The starting design is a 63-residue helical minibinder against a prenyltransferase from Desulfovibrio.

Target sequence: MERDGKDIPLVTDLDGTLVAGDTLVEGVKDLLARRPWMCCVLPFWVARGRRFFKKQLAPWSAAACLRMPLNASVADLLGEAARTGRRVCLATAAYEEVAEAMRVRLPLFDAVFATTSAVNLKGGHKARFLSEMFGRGGFDYFGDSTADLPVWAEARKAYVIGDAALAERVRSLNPEVMCIVPRWTQEPYGVS

Starting design: SLEREAKRMYESMSPADRRRLAKTIKLAARGDYRRARREAGKSSPKFRRLYREEARKLGIPLR

Backbone model:
Amino acid sequence: MERDGKDIPLVTDLDGTLVAGDTLVEGVKDLLARRPWMCCVLPFWVARGRRFFKKQLAPWSAAACLRMPLNASVADLLGEAARTGRRVCLATAAYEEVAEAMRVRLPLFDAVFATTSAVNLKGGHKARFLSEMFGRGGFDYFGDSTADLPVWAEARKAYVIGDAALAERVRSLNPEVMCIVPRWTQEPYGVS
Amino acid sequence: SLEREAKRMYESMSPADRRRLAKTIKLAARGDYRRARREAGKSSPKFRRLYREEARKLGIPLR
Repeated sequence: MERDGKDIPLVTDLDGTLVAGDTLVEGVKDLLARRPWMCCVLPFWVARGRRFFKKQLAPWSAAACLRMPLNASVADLLGEAARTGRRVCLATAAYEEVAEAMRVRLPLFDAVFATTSAVNLKGGHKARFLSEMFGRGGFDYFGDSTADLPVWAEARKAYVIGDAALAERVRSLNPEVMCIVPRWTQEPYGVS
Repeated sequence: SLEREAKRMYESMSPADRRRLAKTIKLAARGDYRRARREAGKSSPKFRRLYREEARKLGIPLR
């Protein structure tokens, strides 16, 4: 049996991996449903840059994050890892307020890393951050999109959500790849 | 106030232009800037001029 214990953290992405969809998009939808006139302001926030836009939307995206369907396939694996003393982390391109909402919703994370005003924690930036934190090959990673390719390349084990073609592409970068079939559910996991 | 000016601009827009703008924003939120730009390009010249004028009143710089 391979020694996979508490020395190797499990790291998950948020959007499309742990929750169904994109918290920023859902935040925009919620904002516009409640305050439709804000459609006249949002393009200027977009033009101010992606981190600025995420920051302005963070309260709405955080609220959406509390209600979006969870991926039971991922959540169950993270929960089992946490129960056996393995380190579990969230590393997301979502703004820090959104990541904190997920920590509250699913209280199993030892650490949460997110986008701030200083850094957009996505793609190569996320890969570098995790590699500096845990060492190359020093973490396992759950992701769902091509933005995760740089991170999977640095991970020990690569978990790809729901996309067999993407998993095959990842295999050329990281032979320790597994495709996980998502199981989206509305029921809350764990306690808040 | 910004919100008051935004409400005024919104009320002067057609339902079609309101929907187009909302769609453009959602595409941009997903990071799909190519489709967002294409969707924004479907706006009438009259709407785009109105949008620029009202955005100036909001105190927001335009491109």

All structures and binding effects here come from computation, and none is measured.

The binder lies across a mostly helical, hydrophobic patch. Its first helix gathers around target Trp37 and Cys40, with binder Glu3 forming a salt bridge to target Arg35. Its second helix covers the target from Val25 to Val46, and the backbone of binder Ala28 and Ala29 hydrogen-bonds to target Arg50, as does Tyr33 of the binder's third helix. The fourth helix rests on target Phe44.

## Round 1: K26L + L62M

Binder Lys26, in helix 2, lies against target Lys29, and binder Leu62, in helix 4, touches target Phe44. The predicted effect is positive, and the variant becomes the parent.

Leu26 keeps the contact with target Lys29 and adds Val28, while Met62 stays on target Phe44. Trading a lysine beside another lysine for a nonpolar side chain plausibly helps, though neither substitution is tested alone.

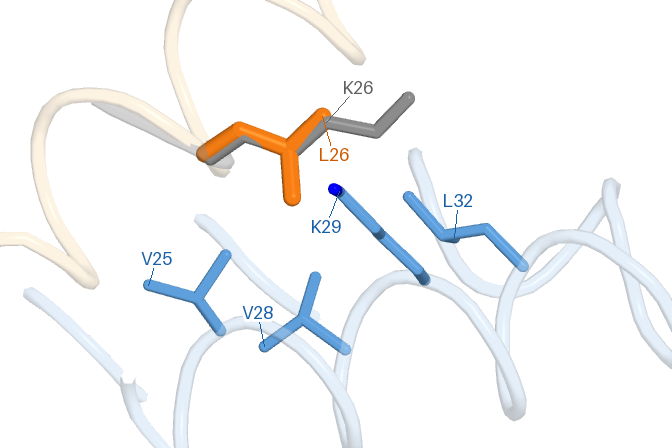
K26L beside target Val25, Val28, Lys29 and Leu32, with the old side chain gray, the new one orange and target residues blue. Here and below, any dashes link polar atoms that lie close in one sampled model; some don't hold up in repeat predictions, and the text doesn't count them.

## Round 2: I25V + A55I

In helix 2, binder Ile25 sits among target Cys39, Leu42 and Pro43; in helix 4, binder Ala55 meets target Phe44. The pair has a neutral predicted effect, so the parent stays.

Val25 no longer reaches target Cys39, and Ile55 finds no partner beyond target Phe44. Both changes may be minor, or they may offset each other.

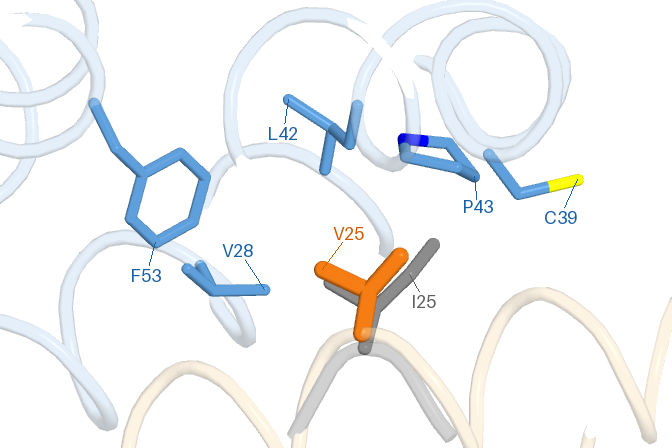
I25V with target Cys39, Leu42 and Pro43.

## Round 3: Y10F + A29F

Binder Tyr10, in helix 1, contacts target Pro36, Trp37 and Cys39. Binder Ala29 nestles against target Leu24, Val25 and Phe53, its backbone bonded to target Arg50. The predicted effect is strongly negative.

The variant cannot be placed reliably on the target, so its contacts are unknown. A ring crowding the alanine's niche seems a likelier cause than the missing tyrosine hydroxyl, but either could contribute.

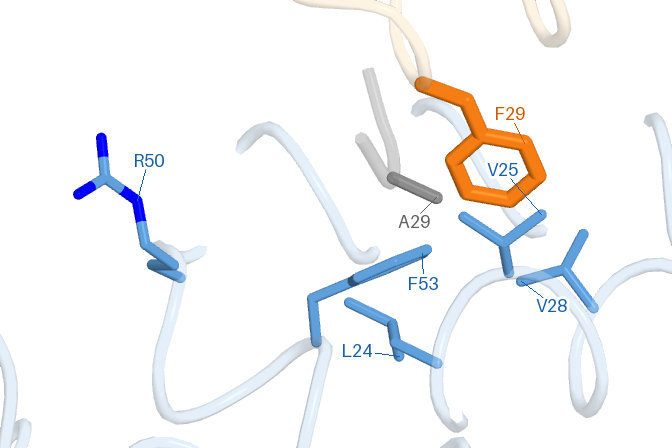
A29F among target Leu24, Val25, Arg50 and Phe53.

## Round 4: Y51F + M62Y

Binder Tyr51, in helix 4, hydrogen-bonds to the backbone of target Cys40 and leans on target Cys40, Pro43 and Phe44. Binder Met62 also touches that phenylalanine. The prediction is essentially unchanged, and the parent is kept.

Phe51 retains target Pro43 and Phe44 without the hydrogen bond, and Tyr62 makes no lasting contact. Neither the hydroxyl nor the methionine contact appears essential.

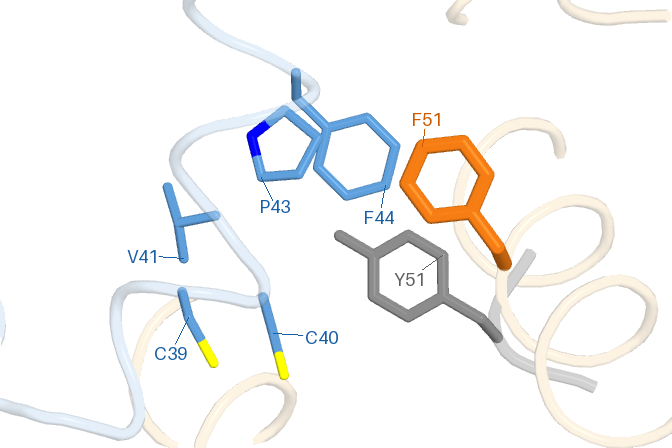
Y51F near target Cys40, Pro43 and Phe44.

## Round 5: A29D + M62I

Aspartate replaces binder Ala29, which faces target Leu24, Val25 and Phe53, and isoleucine replaces binder Met62 beside target Phe44. Together they have a large negative predicted effect.

No dependable binding geometry emerges. A carboxylate is costly to strip of water among nonpolar neighbors, which could explain the result, although I62 may share responsibility.

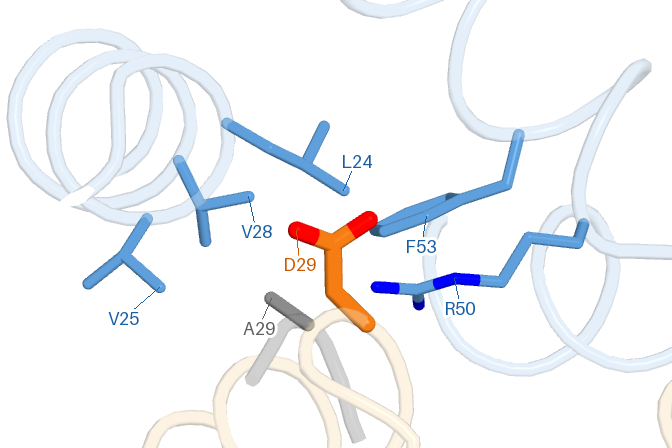
A29D laid onto the parent's pose, with target Leu24, Val25, Arg50 and Phe53.

## Round 6: A6Y + A29Y

Two binder alanines become tyrosine: Ala6, in helix 1 against target Trp37, and Ala29, against target Leu24, Val25 and Phe53. Here the predicted effect is sharply negative.

The modelled complex is too uncertain to read. As in round 3, an aromatic ring may not fit where helix 2 approaches the target closely, but added bulk at binder position 6 could also interfere.

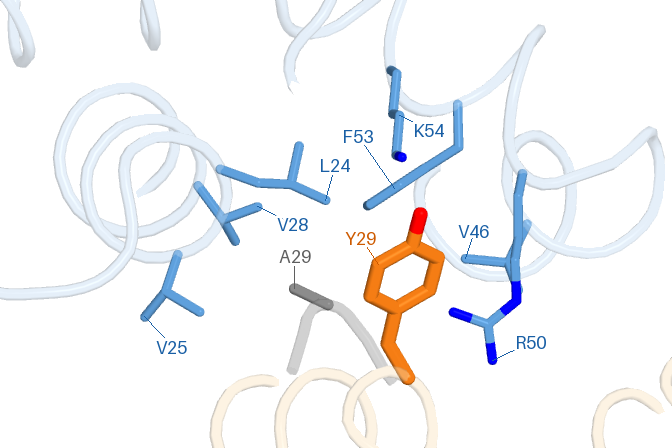
A29Y with target Leu24, Val25, Val46, Arg50 and Phe53.

## Round 7: S43L + I60A

Binder Ser43 lies in a loop with no persistent target contact, while binder Ile60, in helix 4, touches target Phe44. The predicted effect is positive, and both substitutions join K26L + L62M in the parent.

Neither Leu43 nor Ala60 steadily engages the target, so the contacts do not explain the gain or say which substitution matters.

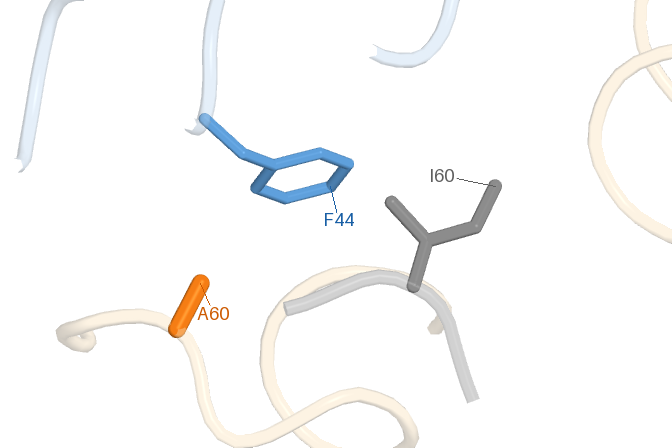
I60A near target Phe44, with the previous binder laid onto the new pose.

## Round 8: K7R + Y10R

Both positions are in binder helix 1, where Lys7 rests on target Trp37 and Tyr10 covers target Pro36, Trp37 and Cys39. A strongly negative predicted effect follows.

The arginines reach the same partners, yet hydrogen bonds disappear elsewhere: from binder Glu3 to target Trp37, and from the binder's Ala28 and Ala29 backbone to target Arg50. A flexible, charged chain may seat the binder less well than a flat ring, though K7R cannot be excluded as a cause.

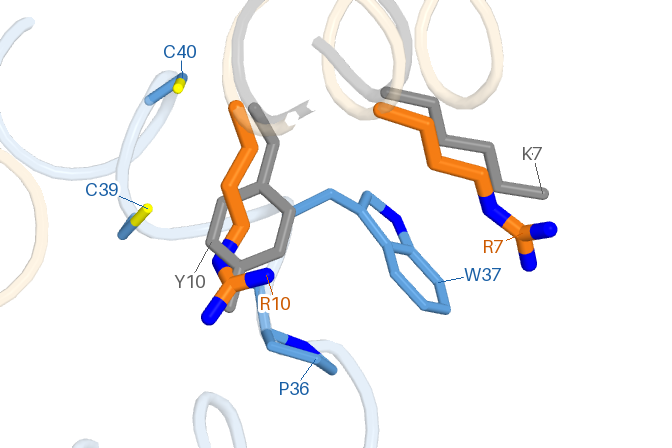
Y10R and K7R beside target Pro36, Trp37, Cys39 and Cys40.

## Round 9: L21A

Binder Leu21, in helix 2, spans target Cys39 and Cys40. Shortening it has a negative predicted effect.

Ala21 still touches target Cys39 but loses Cys40. This single substitution suggests that leucine's reach provides useful nonpolar coverage of the cysteines.

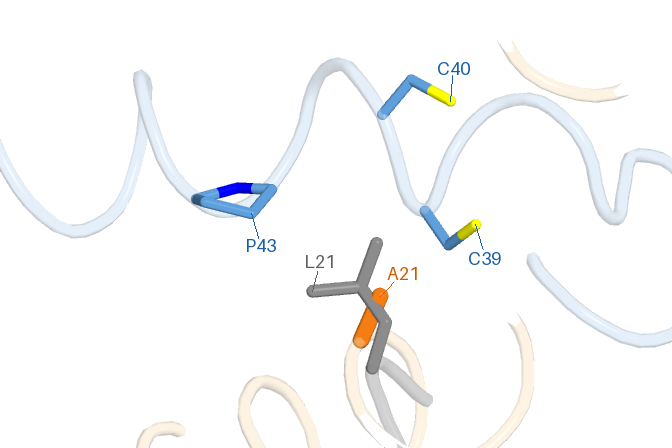
L21A with target Cys39, Cys40 and Pro43.

## Round 10: L21F + L26H

In the parent, Leu21 contacts target Cys39 and Cys40, and Leu26 contacts target Val28. The predicted effect of replacing both is heavily negative.

The variant has no trustworthy placement. Phenylalanine may be too bulky beside the cysteines, histidine may be too polar for the valine, or both.

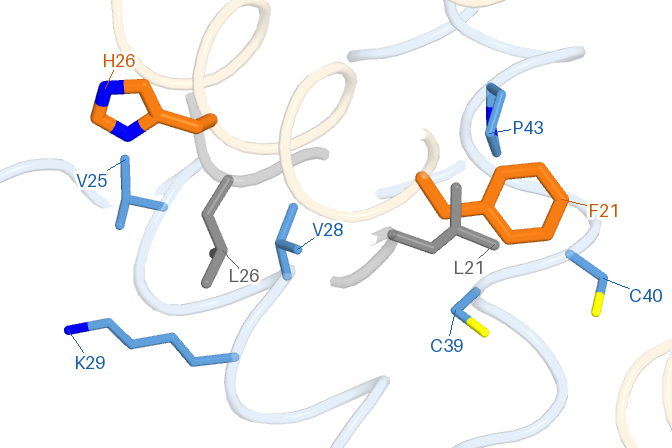
L21F and L26H with target Val28, Lys29, Cys39 and Cys40.

## Round 11: L26T + Y51D

Binder Leu26 rests on target Val28. Binder Tyr51 lies against target Cys40 and Phe44 and hydrogen-bonds to the cysteine's backbone. The predicted effect is negative by a wide margin.

Thr26 loses steady contact, while Asp51 keeps target Phe44 and forms a salt bridge with target Arg48. The binder shifts, and its Ala28 and Ala29 backbone releases target Arg50. The new charge pair apparently cannot repay the lost packing and hydrogen bonds.

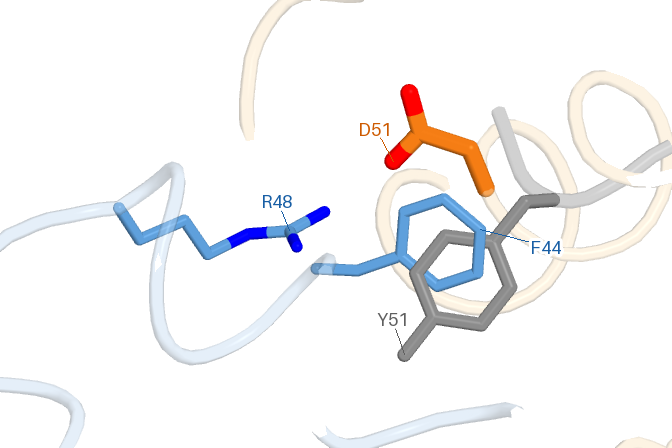
Y51D with target Phe44 and Arg48, the previous binder laid onto the new pose.

## Round 12: K7R + A29D

Binder Lys7 touches target Trp37. In this parent, Ala29 meets target Val25 and Phe53 and bonds through its backbone to target Arg50. The predicted effect comes out negative.

Arg7 stays on target Trp37. Asp29 now lies against target Val25 and Val28, the backbone bonds to target Arg50 are gone, and binder Ala28 leaves target Val46. This fits the reading of round 5, that a charge here unsettles helix 2, although the penalty is smaller and A29D again has a companion.

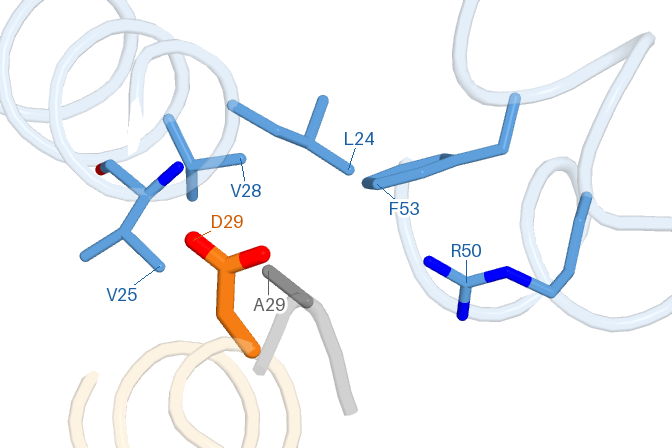
A29D among target Val25, Val28, Arg50 and Phe53.

## Round 13: I25W

Tryptophan replaces binder Ile25, which contacts target Cys39, Leu42 and Pro43. On its own, it has a strongly negative predicted effect.

Trp25 trades target Cys39 for Val46, which binder Ala28 no longer touches. Binder Tyr51 also loses its hydrogen bond to target Cys40 and its contact with target Phe44. The large indole probably wedges neighboring parts of the interface apart.

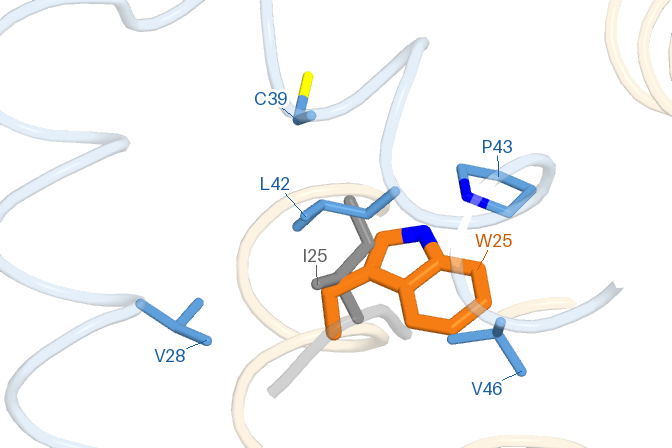
I25W beside target Cys39, Leu42, Pro43 and Val46.

## Round 14: L50W

Binder Leu50 sits in helix 4 without any consistent target contact. The predicted effect is positive, and L50W is carried into the parent.

Trp50 reaches target Cys40 and Phe44. Around it, binder Leu2 gains target Phe44, binder Glu3 gains target Met38, and binder Ala6 moves from target Trp37 to Cys40. Binder Tyr51 gives up its packing and hydrogen bond with target Cys40. The added nonpolar coverage seems to outweigh those losses.

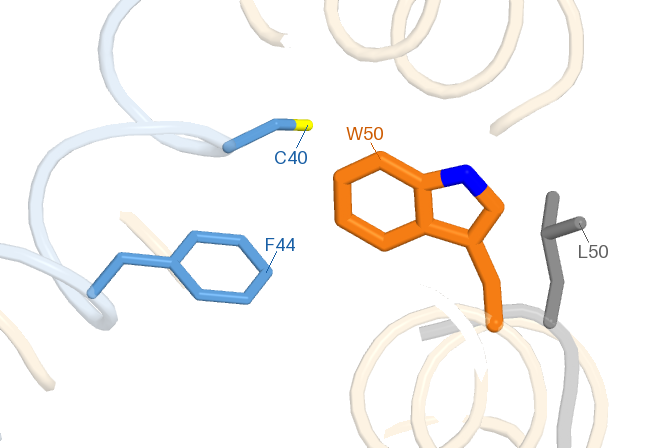
L50W with target Cys40 and Phe44.

## Round 15: E3W + L21F

Binder Glu3 pairs with target Arg35, hydrogen-bonds to target Trp37, and lies against that tryptophan and target Met38. Binder Leu21 covers target Cys39 and Cys40. For this pair, the predicted effect is strongly negative.

Trp3 keeps only the packing against target Trp37, while Phe21 holds both cysteines and adds target Pro43. Losing the glutamate's polar bonds is a plausible cause, but L21F also appears in round 10 and may carry its own cost.

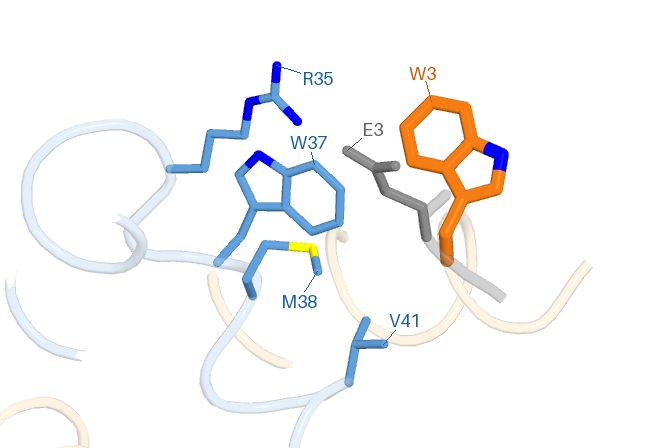
E3W near target Arg35, Trp37, Met38 and Val41.

## The resulting design

The highest-ranked design is the round 14 variant, carrying K26L + S43L + L50W + I60A + L62M. Its predicted binding is far better than that of the start, and its interface is modelled with confidence.

Final sequence: SLEREAKRMYESMSPADRRRLAKTILLAARGDYRRARREAGKLSPKFRRWYREEARKLGAPMR

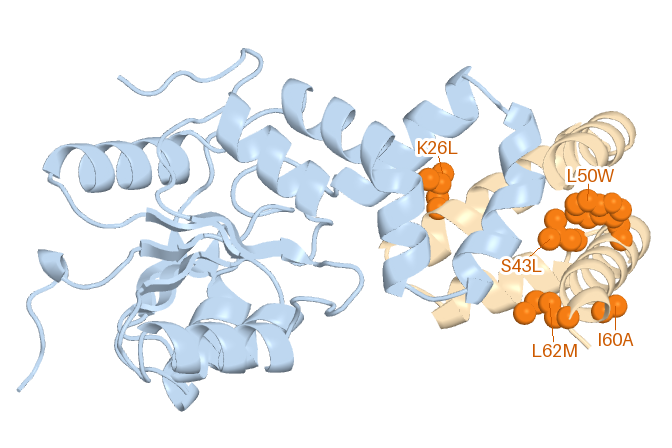
The final complex, with the target pale blue, the binder pale orange and side chains that differ from the start as orange spheres.

## What the target wants

The predictions favor nonpolar side chains sized to their sites. Along binder helix 2, medium aliphatic residues fare best: Leu21 on target Cys39 and Cys40, Ile25 on target Cys39, Leu42 and Pro43, and Leu26 on target Val28. Binder Ala28 and Ala29 are small, which probably lets their backbone reach target Arg50. Aromatic bulk suits binder helix 4, where Trp50 and Tyr51 cover target Cys40, Pro43 and Phe44; the tyrosine's hydroxyl and the contacts from binder positions 60 and 62 appear dispensable. In binder helix 1, the favored designs keep Tyr10 against target Pro36 and Trp37, and Glu3 paired with target Arg35.

The clearest predicted liabilities are alanine at binder position 21 and tryptophan at 25, each tested alone. Paired substitutions also argue against a ring or an acid at binder position 29, phenylalanine at 21, polar residues at 26, a charge at 10 or 51, and tryptophan in place of the acid at 3.